Researcher: The target is a stress-response A/B barrel domain-containing protein from Sordariomycetes, possibly just one domain of it: MPVVHVVLMAFEPLATPQETDKIVQSMLALKDKCIHPATQKPYVKSTKGGANLTSDGFAEGYSHSFVMEFETGEECAYYSDEDPVHLEFIESTSGIVSKTLVVDFTPGVF

The starting nanobody, numbered sequentially along its chain: EVQLLESGGGLVQPGGSLRLSCAASGRIDILLRLAWFRQAPGKERELVSEIRINKKINYADSVKGRFTISRDNSKNTLYLQMNSLKPEDTAVYYCNAKRYRRGPIYDYWGQGTLVTVSS

A model of the two together, with the target as the first chain:
């Protein structure tokens, strides 16, 4: 079953535009860098991201969003829990990203 | 959950050596950071050395050149080789790990192993 992986990000108030841009570009680059050990091939099918256009209290402080697509739940779980490229990215966000919200769903399944 | 169990502590004379081991209950290659901390009586716990997931290694200034951190992913074990031990290295040594779980980052600690350096 396909999985859509949604990530919302908020940045520390003192994070610089240079720091936030680096995190954004690194997040977008994960699609090309993440390789599945079983196939030795890229497995993230798409990645889209952008600045949050919601500007009032409905944003809950999140300034950016990213949407990634996987063909299977196994691929999403590997990305989330095991992929060293993703995990190194997570470490690099320390002190710059203040919080994240993660939601996973299969399209059409309610 | 990652359970951590230290071993290899003991009594040693100044100038001696010990090798500490930390056995993990699961894979260590997916942990954001593996570290050794120590706490001497009446003092705060301090970082001794760490290995980050990007493989960068850091040492406290007080142990540089004397201690070597390493890991064996196939055995899920972290090591600390301690050479040229001094009385001021006497402390309980703790293994520490950070794991990412879909947003939260969790810290896990071992129970500690005592290292005593005295004549």
């Amino acid at each position: 079953m396909p999985v859509v992986h949604v990530v919302l990000m908020a940045f520390e108030p003192l994070a610089t535009p240079q720091e936030t841009d680096k995190i954004v570009q690194s997040m977008l680059a994960l699609k090309d860098k993440c390789i599945h050990p079983a196939t030795q091939k890229p497995y993230v099918k798409s990645t889209k991201g952008g600045a949050n256009l919601t500007s009032d209290g409905f944003a809950e402080g999140y300034s950016h969003s990213f949407v990634m697509e996987f063909e299977t739940g196994e691929e999403c779980a590997y990305y989330s829990d095991e992929d060293p490229v993703h995990l190194e990215f997570i470490e690099s966000t320390s002190g710059i990203v203040s919080k994240t919200l993660v939601v996973d769903f299969t399209p059409g399944v309610f | 959950e990652v359970q951590l169990l230290e071993s290899g502590g003991g009594l040693v004379q100044p100038g001696g050596s010990l090798r500490l081991s930390c056995a993990a209950s699961g894979r260590i290659d997916i942990l954001l950071r593996l570290a050794w901390f120590r706490q001497a009586p009446g003092k705060e716990r301090e970082l001794v050395s760490e290995i980050r997931i990007n493989k960068k290694i850091n040492y406290a200034d007080s142990v540089k050149g004397r201690f070597t951190i390493s890991r064996d992913n196939s055995k899920n074990t972290l090591y600390l080789q301690m050479n040229s031990l001094k009385p001021e290295d006497t402390a309980v040594y703790y293994c520490n790990a950070k794991r990412y779980r879909r947003g939260p980052i969790y810290d896990y600690w071992g129970q500690g192993t005592l290292v005593t350096v005295s004549s």

Modeller: All structures and binding effects here are computed, not measured.

Researcher: The first variant swaps R102→Y and G103→D in the binder's CDR3. R102 lies against target S80 and forms salt bridges with D81 and D104, while G103 grazes target T100. What happens to binding?

Modeller: Predicted binding drops sharply, and no reliable pose emerges. Removing a positive charge and adding a negative one probably suits this acidic patch poorly. The starting design remains the template, our best so far.

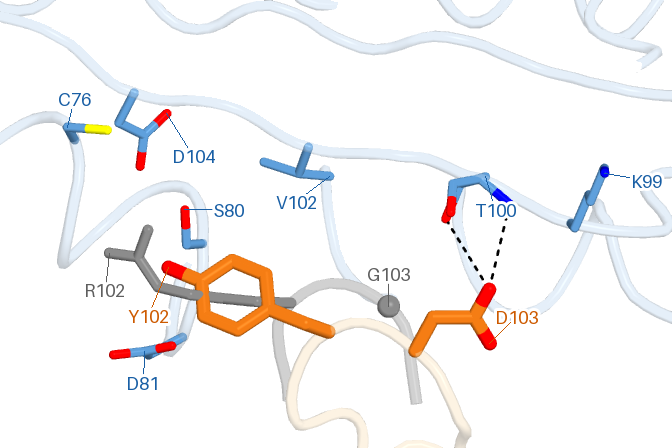
R102→Y and G103→D near target S80, D81, T100 and D104, with old side chains gray, new ones orange and target residues blue. These views use one predicted model apiece and draw its polar contacts as dashes; the discussion ignores those that don't recur across predictions.

Researcher: How do R52→Y and P104→G affect the favourability of binding? In CDR2, R52 packs and pairs charges with target E91. Binder P104, in CDR3, makes no lasting contact.

Modeller: Predicted favourability goes up, making this the template. Y52 rests on E91 without a salt bridge, and G104 stays clear. Binder L32 gains target I90, while R102 loses its bridge to D81. Glycine may let the loop settle differently, but either swap could be responsible.

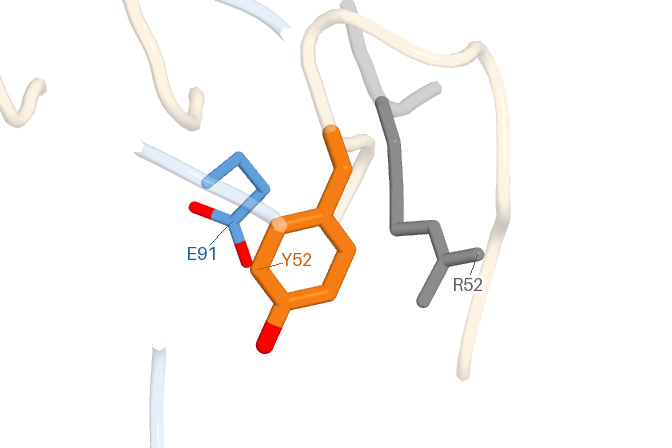
R52→Y beside target E91.

Researcher: Is L32→T with Y100→P an improvement? L32, in CDR1, touches target L87 and I90. Y100, in CDR3, covers both and H86.

Modeller: No, a large predicted step backward, with no dependable pose. Both swaps shrink the cover over this hydrophobic helix face, a likely cost, and proline may also distort the loop.

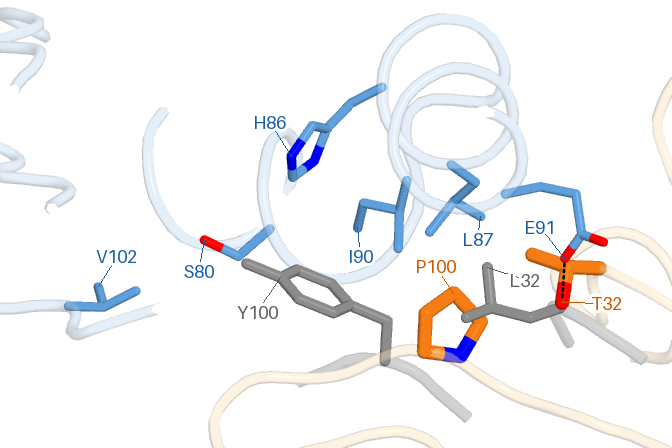
Y100→P and L32→T near target H86, L87 and I90.

Researcher: What happens with R27→Y and Y100→D? R27, in CDR1, forms a salt bridge with target E82, and Y100 sits on H86, L87 and I90.

Modeller: Modelled binding falls steeply, and the binder's placement becomes uncertain. Tyrosine cannot replace the charge pair, and aspartate would bring a charge against hydrophobic residues. Either could hurt.

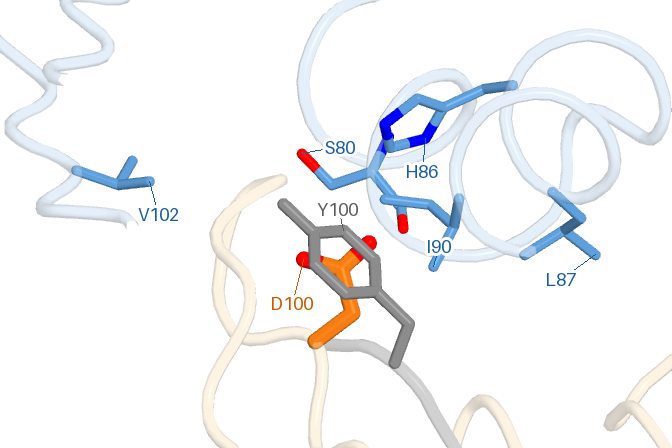
Y100→D near target H86, L87 and I90.

Researcher: How does favourability respond if R27→Y, at the E82 bridge, accompanies I53→Y? I53, in CDR2, nestles against target L87, E88 and E91.

Modeller: It goes far down in the prediction, leaving no trustworthy pose. A ring may be too bulky at 53, although losing R27's charge could also explain it.

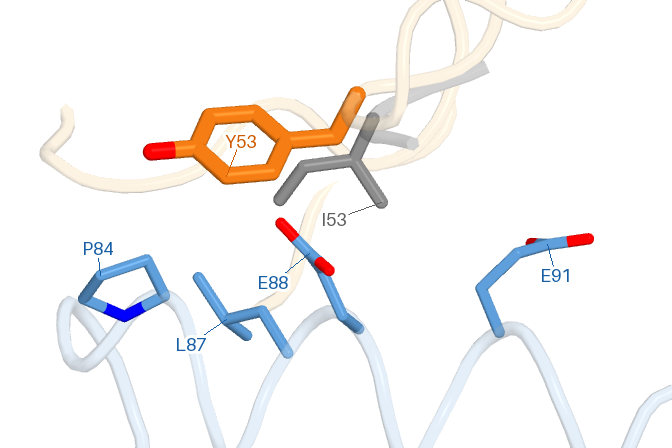
I53→Y near target L87, E88 and E91, with the variant laid onto the earlier pose.

Researcher: Does I53→R with G103→S beat the template? I53 has those same contacts, and G103's backbone now hydrogen-bonds to target T100.

Modeller: No, it is predicted to be worse. R53 touches target P84 and L87 and bridges to E91, and S103 meets target V102. L32 moves from L87 and I90 to E91, and binder I30 leaves E82. The new charge pair apparently cannot repay the lost hydrophobic packing.

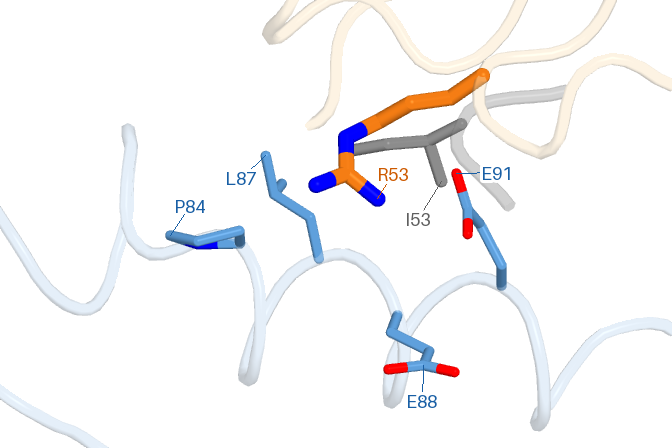
I53→R among target P84, L87, E88 and E91.

Researcher: What do Y52→W and Y100→H do to binding? Y52 leans on target E91, and Y100 on H86, L87 and I90.

Modeller: Predicted binding decreases greatly, with no clear docking position. Histidine is smaller and more polar than tyrosine, so it may cover that patch poorly. Tryptophan could also crowd E91.

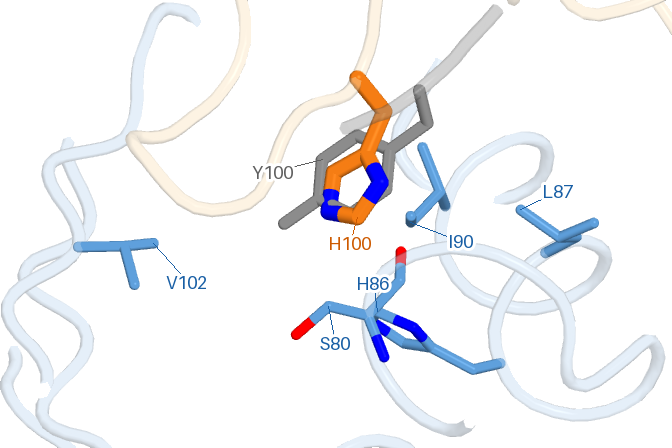
Y100→H near target H86, L87 and I90.

Researcher: How favourable is R27→M with Y100→M, replacing the E82 salt bridge and the ring over H86, L87 and I90?

Modeller: Much less favourable by computation, and no convincing pose appears. Methionine is hydrophobic but offers neither a charge nor a broad, flat face, and either absence may matter.

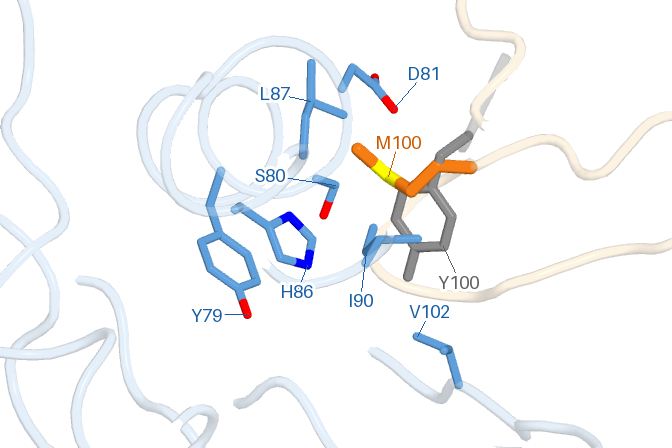
Y100→M near target H86, L87 and I90.

Researcher: Would R101→Q with G103→S be an improvement? R101, in CDR3, only brushes target D81, and G103 has its backbone bond to target T100.

Modeller: No, it is predicted to be far worse, with the pose unresolved. Such light contacts hardly explain that. R101's charge may help at a distance, or the loop may need glycine's flexibility.

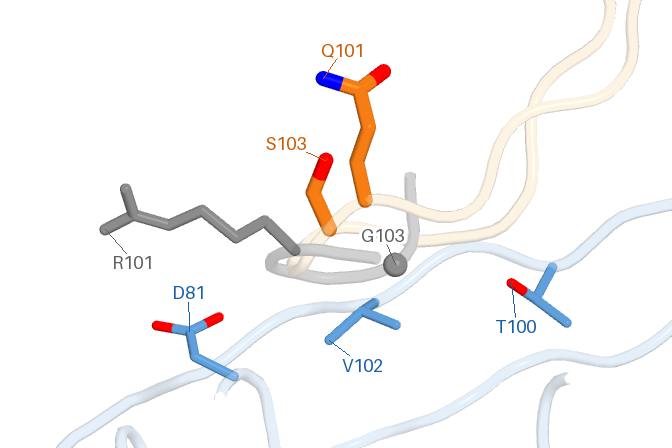
G103→S and R101→Q near target D81, T100 and V102.

Researcher: What happens with I53→V and R102→L? I53 contacts L87, E88 and E91, while R102 only skims target D81, V102 and D104 in this template.

Modeller: Expected binding weakens greatly, and no pose is reliable. Valine shortens the reach to the helix, and leucine removes a positive charge near two aspartates. Their separate effects are unknown.

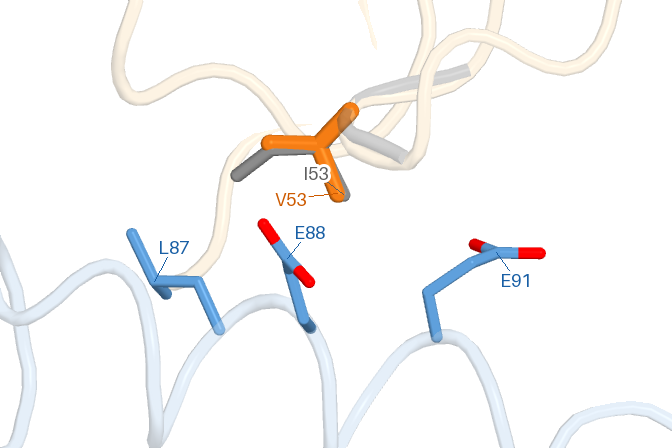
I53→V near target L87, E88 and E91, with the variant laid onto the earlier pose.

Researcher: How is favourability affected by Y52→K and K56→T in CDR2? Y52 rests on target E91, and K56 has no stable contact.

Modeller: The predictions put it higher, so both swaps enter the template. K52 keeps the packing and adds a salt bridge to E91, while T56 stays off the target. That charge pair is a plausible reason, though the starting arginine made one too, and T56 may contribute indirectly.

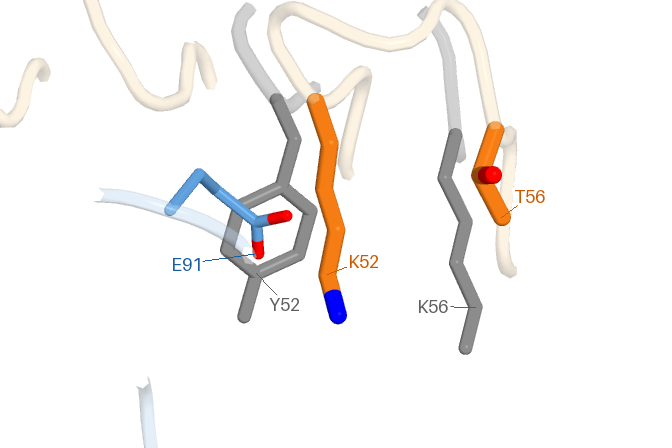
Y52→K and K56→T, with target E91.

Researcher: Does I53→R with R102→W improve on that? I53 sits by L87, E88 and E91. R102 now hydrogen-bonds to target S80 and the C76 backbone, and bridges to D104.

Modeller: No, the model ranks it far lower and cannot place it confidently. Tryptophan is unlikely to reproduce that polar network, and R53 has already appeared in one poorer variant.

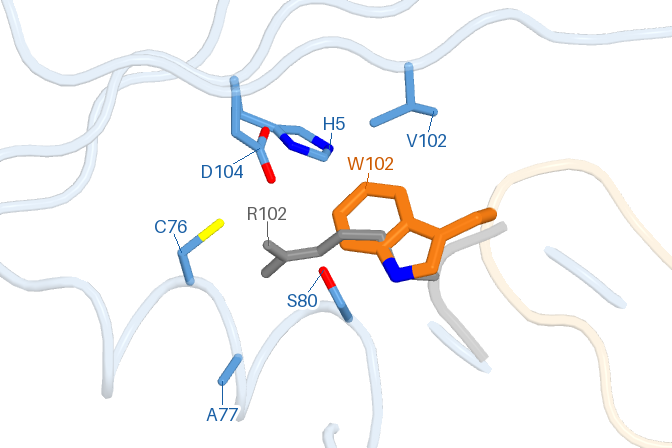
R102→W near target C76, S80 and D104, with the variant laid onto the earlier pose.

Researcher: What happens to binding with L32→V and R101→T? L32 packs against target L87 and I90, and R101 grazes D81.

Modeller: Predicted binding decreases markedly. V32 keeps L87 but misses I90, and T101 brushes S80 and D81. K52 and I53 both lose E91, I53 gains P84, and Y100 now packs and hydrogen-bonds with E91. The shorter valine may let the interface shift.

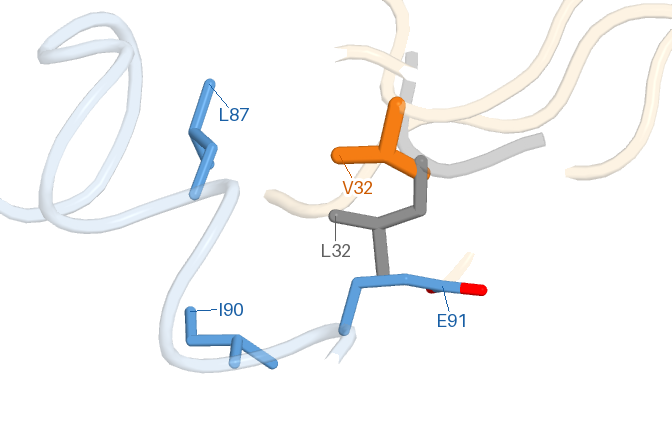
L32→V near target L87, I90 and E91.

Researcher: How favourable is L32→V paired with R102→K, given L32's hold on L87 and I90, and R102's on C76, S80 and D104?

Modeller: Computed favourability goes far down. K102 keeps the D104 bridge and bonds to D81 through backbone, but loses C76 and S80. V32 again misses I90, and E91 again passes from K52 and I53 to Y100, also pairing with binder K98. The repeated shift points to valine, though it is never tested alone.

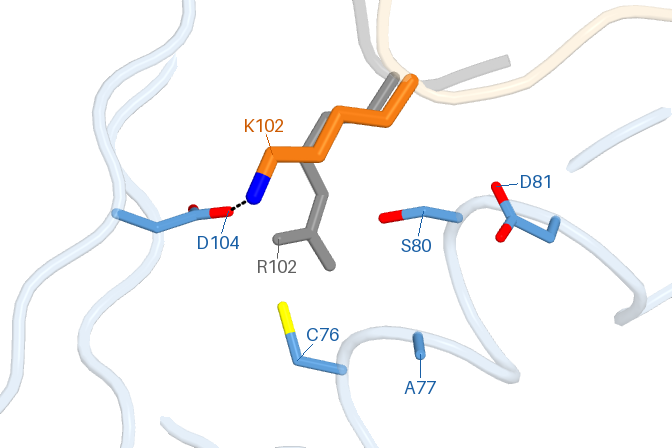
R102→K near target C76, S80, D81 and D104.

Researcher: Is R27→D with R101→I an improvement? R27 pairs with target E82, and R101 lightly touches D81.

Modeller: No, a major predicted setback, without a credible pose. Aspartate probably repels E82, and the variant gives up two positive charges facing an acidic surface.

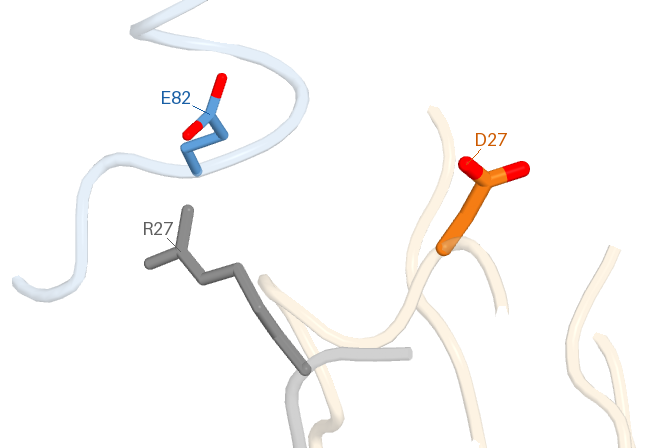
R27→D beside target E82, with the variant laid onto the earlier pose.

Researcher: What does L32→V with R102→F do? The old residues contact L87 and I90, and C76, S80 and D104, respectively.

Modeller: Modelled binding drops heavily, and the pose is uncertain. Phenylalanine's ring can make neither arginine's hydrogen bonds nor its salt bridge, which probably compounds valine's shorter reach.

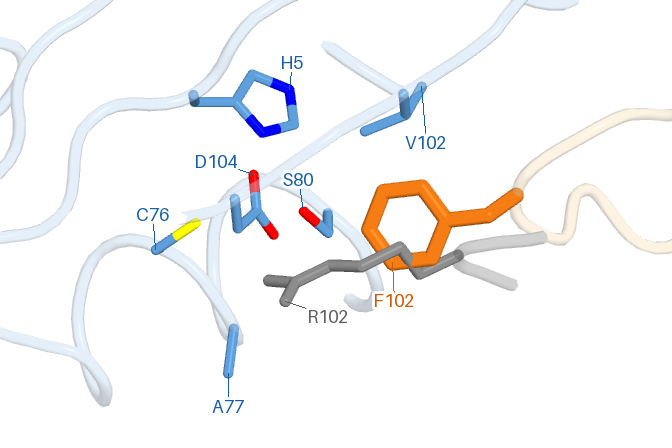
R102→F near target C76, S80 and D104.

Researcher: How do I30→L and K55→G affect favourability? I30, in CDR1, touches target L87, while K55, in CDR2, has no persistent contact.

Modeller: It rises in the prediction, and this becomes the template. L30 reaches both E82 and L87, G55 stays clear, and R102 loses its hydrogen bond to S80. Leucine's branching may fit the helix better, or glycine may ease the CDR2 turn.

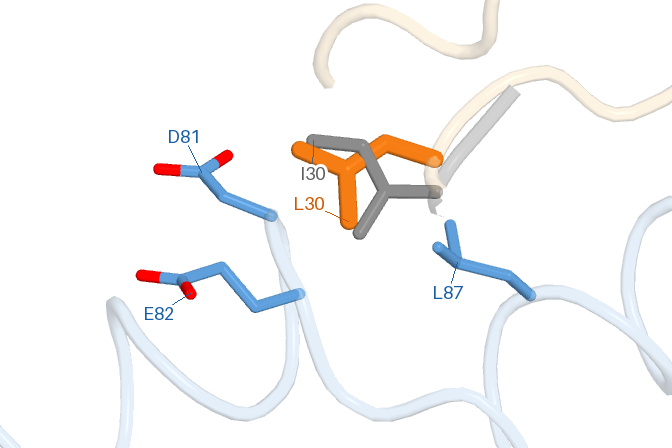
I30→L near target D81, E82 and L87.

Researcher: Would L32→R with K52→L be better? L32 now touches target L87, I90 and E91, and K52 packs and pairs with E91.

Modeller: No, it is predicted to be much worse, with no settled pose. Putting a charge on the hydrophobic patch seems the likelier cost, since uncharged tyrosine served at 52 earlier.

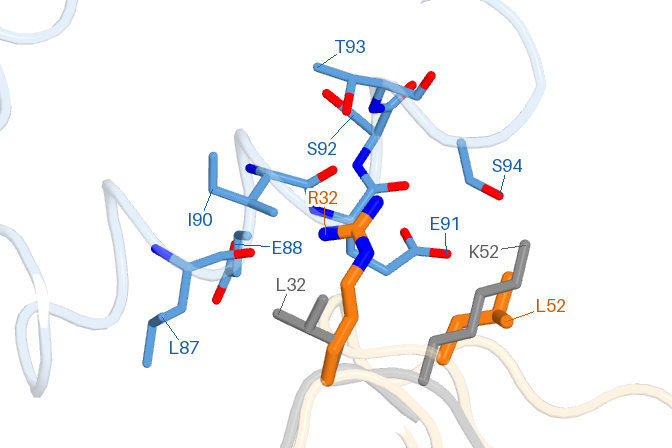
L32→R and K52→L near target L87, I90 and E91, with the variant laid onto the earlier pose.

Researcher: What happens with K52→R and Y100→H? K52 bridges to target E91, and Y100 covers H86, L87 and I90.

Modeller: Predicted binding decreases sharply. R52 touches E91 without a salt bridge. H100 keeps I90 and hydrogen-bonds to the S80 backbone, but loses H86 and L87, while binder N54 leaves E88. The thinner cover at 100 is the more probable cause, as the starting design accommodated R52.

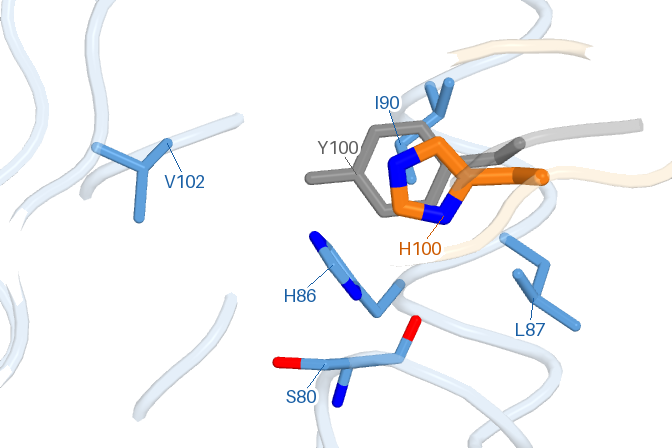
Y100→H near target S80, H86, L87 and I90.

Researcher: Which design is best overall?

Modeller: The template carrying I30→L, R52→K, K55→G, K56→T and P104→G. It is predicted to bind far better than the start, with moderate confidence in its interface: EVQLLESGGGLVQPGGSLRLSCAASGRIDLLLRLAWFRQAPGKERELVSEIKINGTINYADSVKGRFTISRDNSKNTLYLQMNSLKPEDTAVYYCNAKRYRRGGIYDYWGQGTLVTVSS

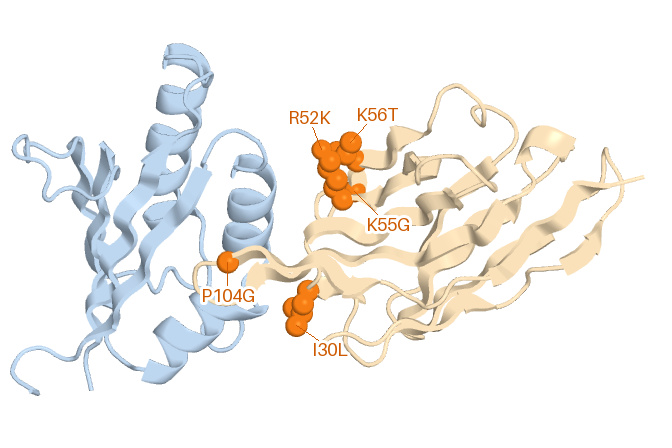
The final complex, with the target pale blue, the binder pale orange and the changed side chains as orange spheres.

Researcher: What does this target want from a binder?

Modeller: The predictions favor hydrophobic cover over the helix bearing L87 and I90. Binder L30, L32, I53 and Y100 converge on L87, with L32, Y100 and I105 on I90. That suggests leucines at 30 and 32, isoleucine at 53 and tyrosine's broad ring at 100, with N54 alongside on target E88.

Around that core, they favor positive side chains facing acids: binder R27 to target E82, K52 to E91 and R102 to D104. Position 52 has some latitude, since tyrosine also served, and the non-contacting positions 55, 56 and 104 accept small residues.

They disfavor shrinking or charging the hydrophobic core, adding acids near the target's own, and replacing R27, R101, R102 or G103. Every swap comes with a partner, so these preferences for individual positions remain inferences.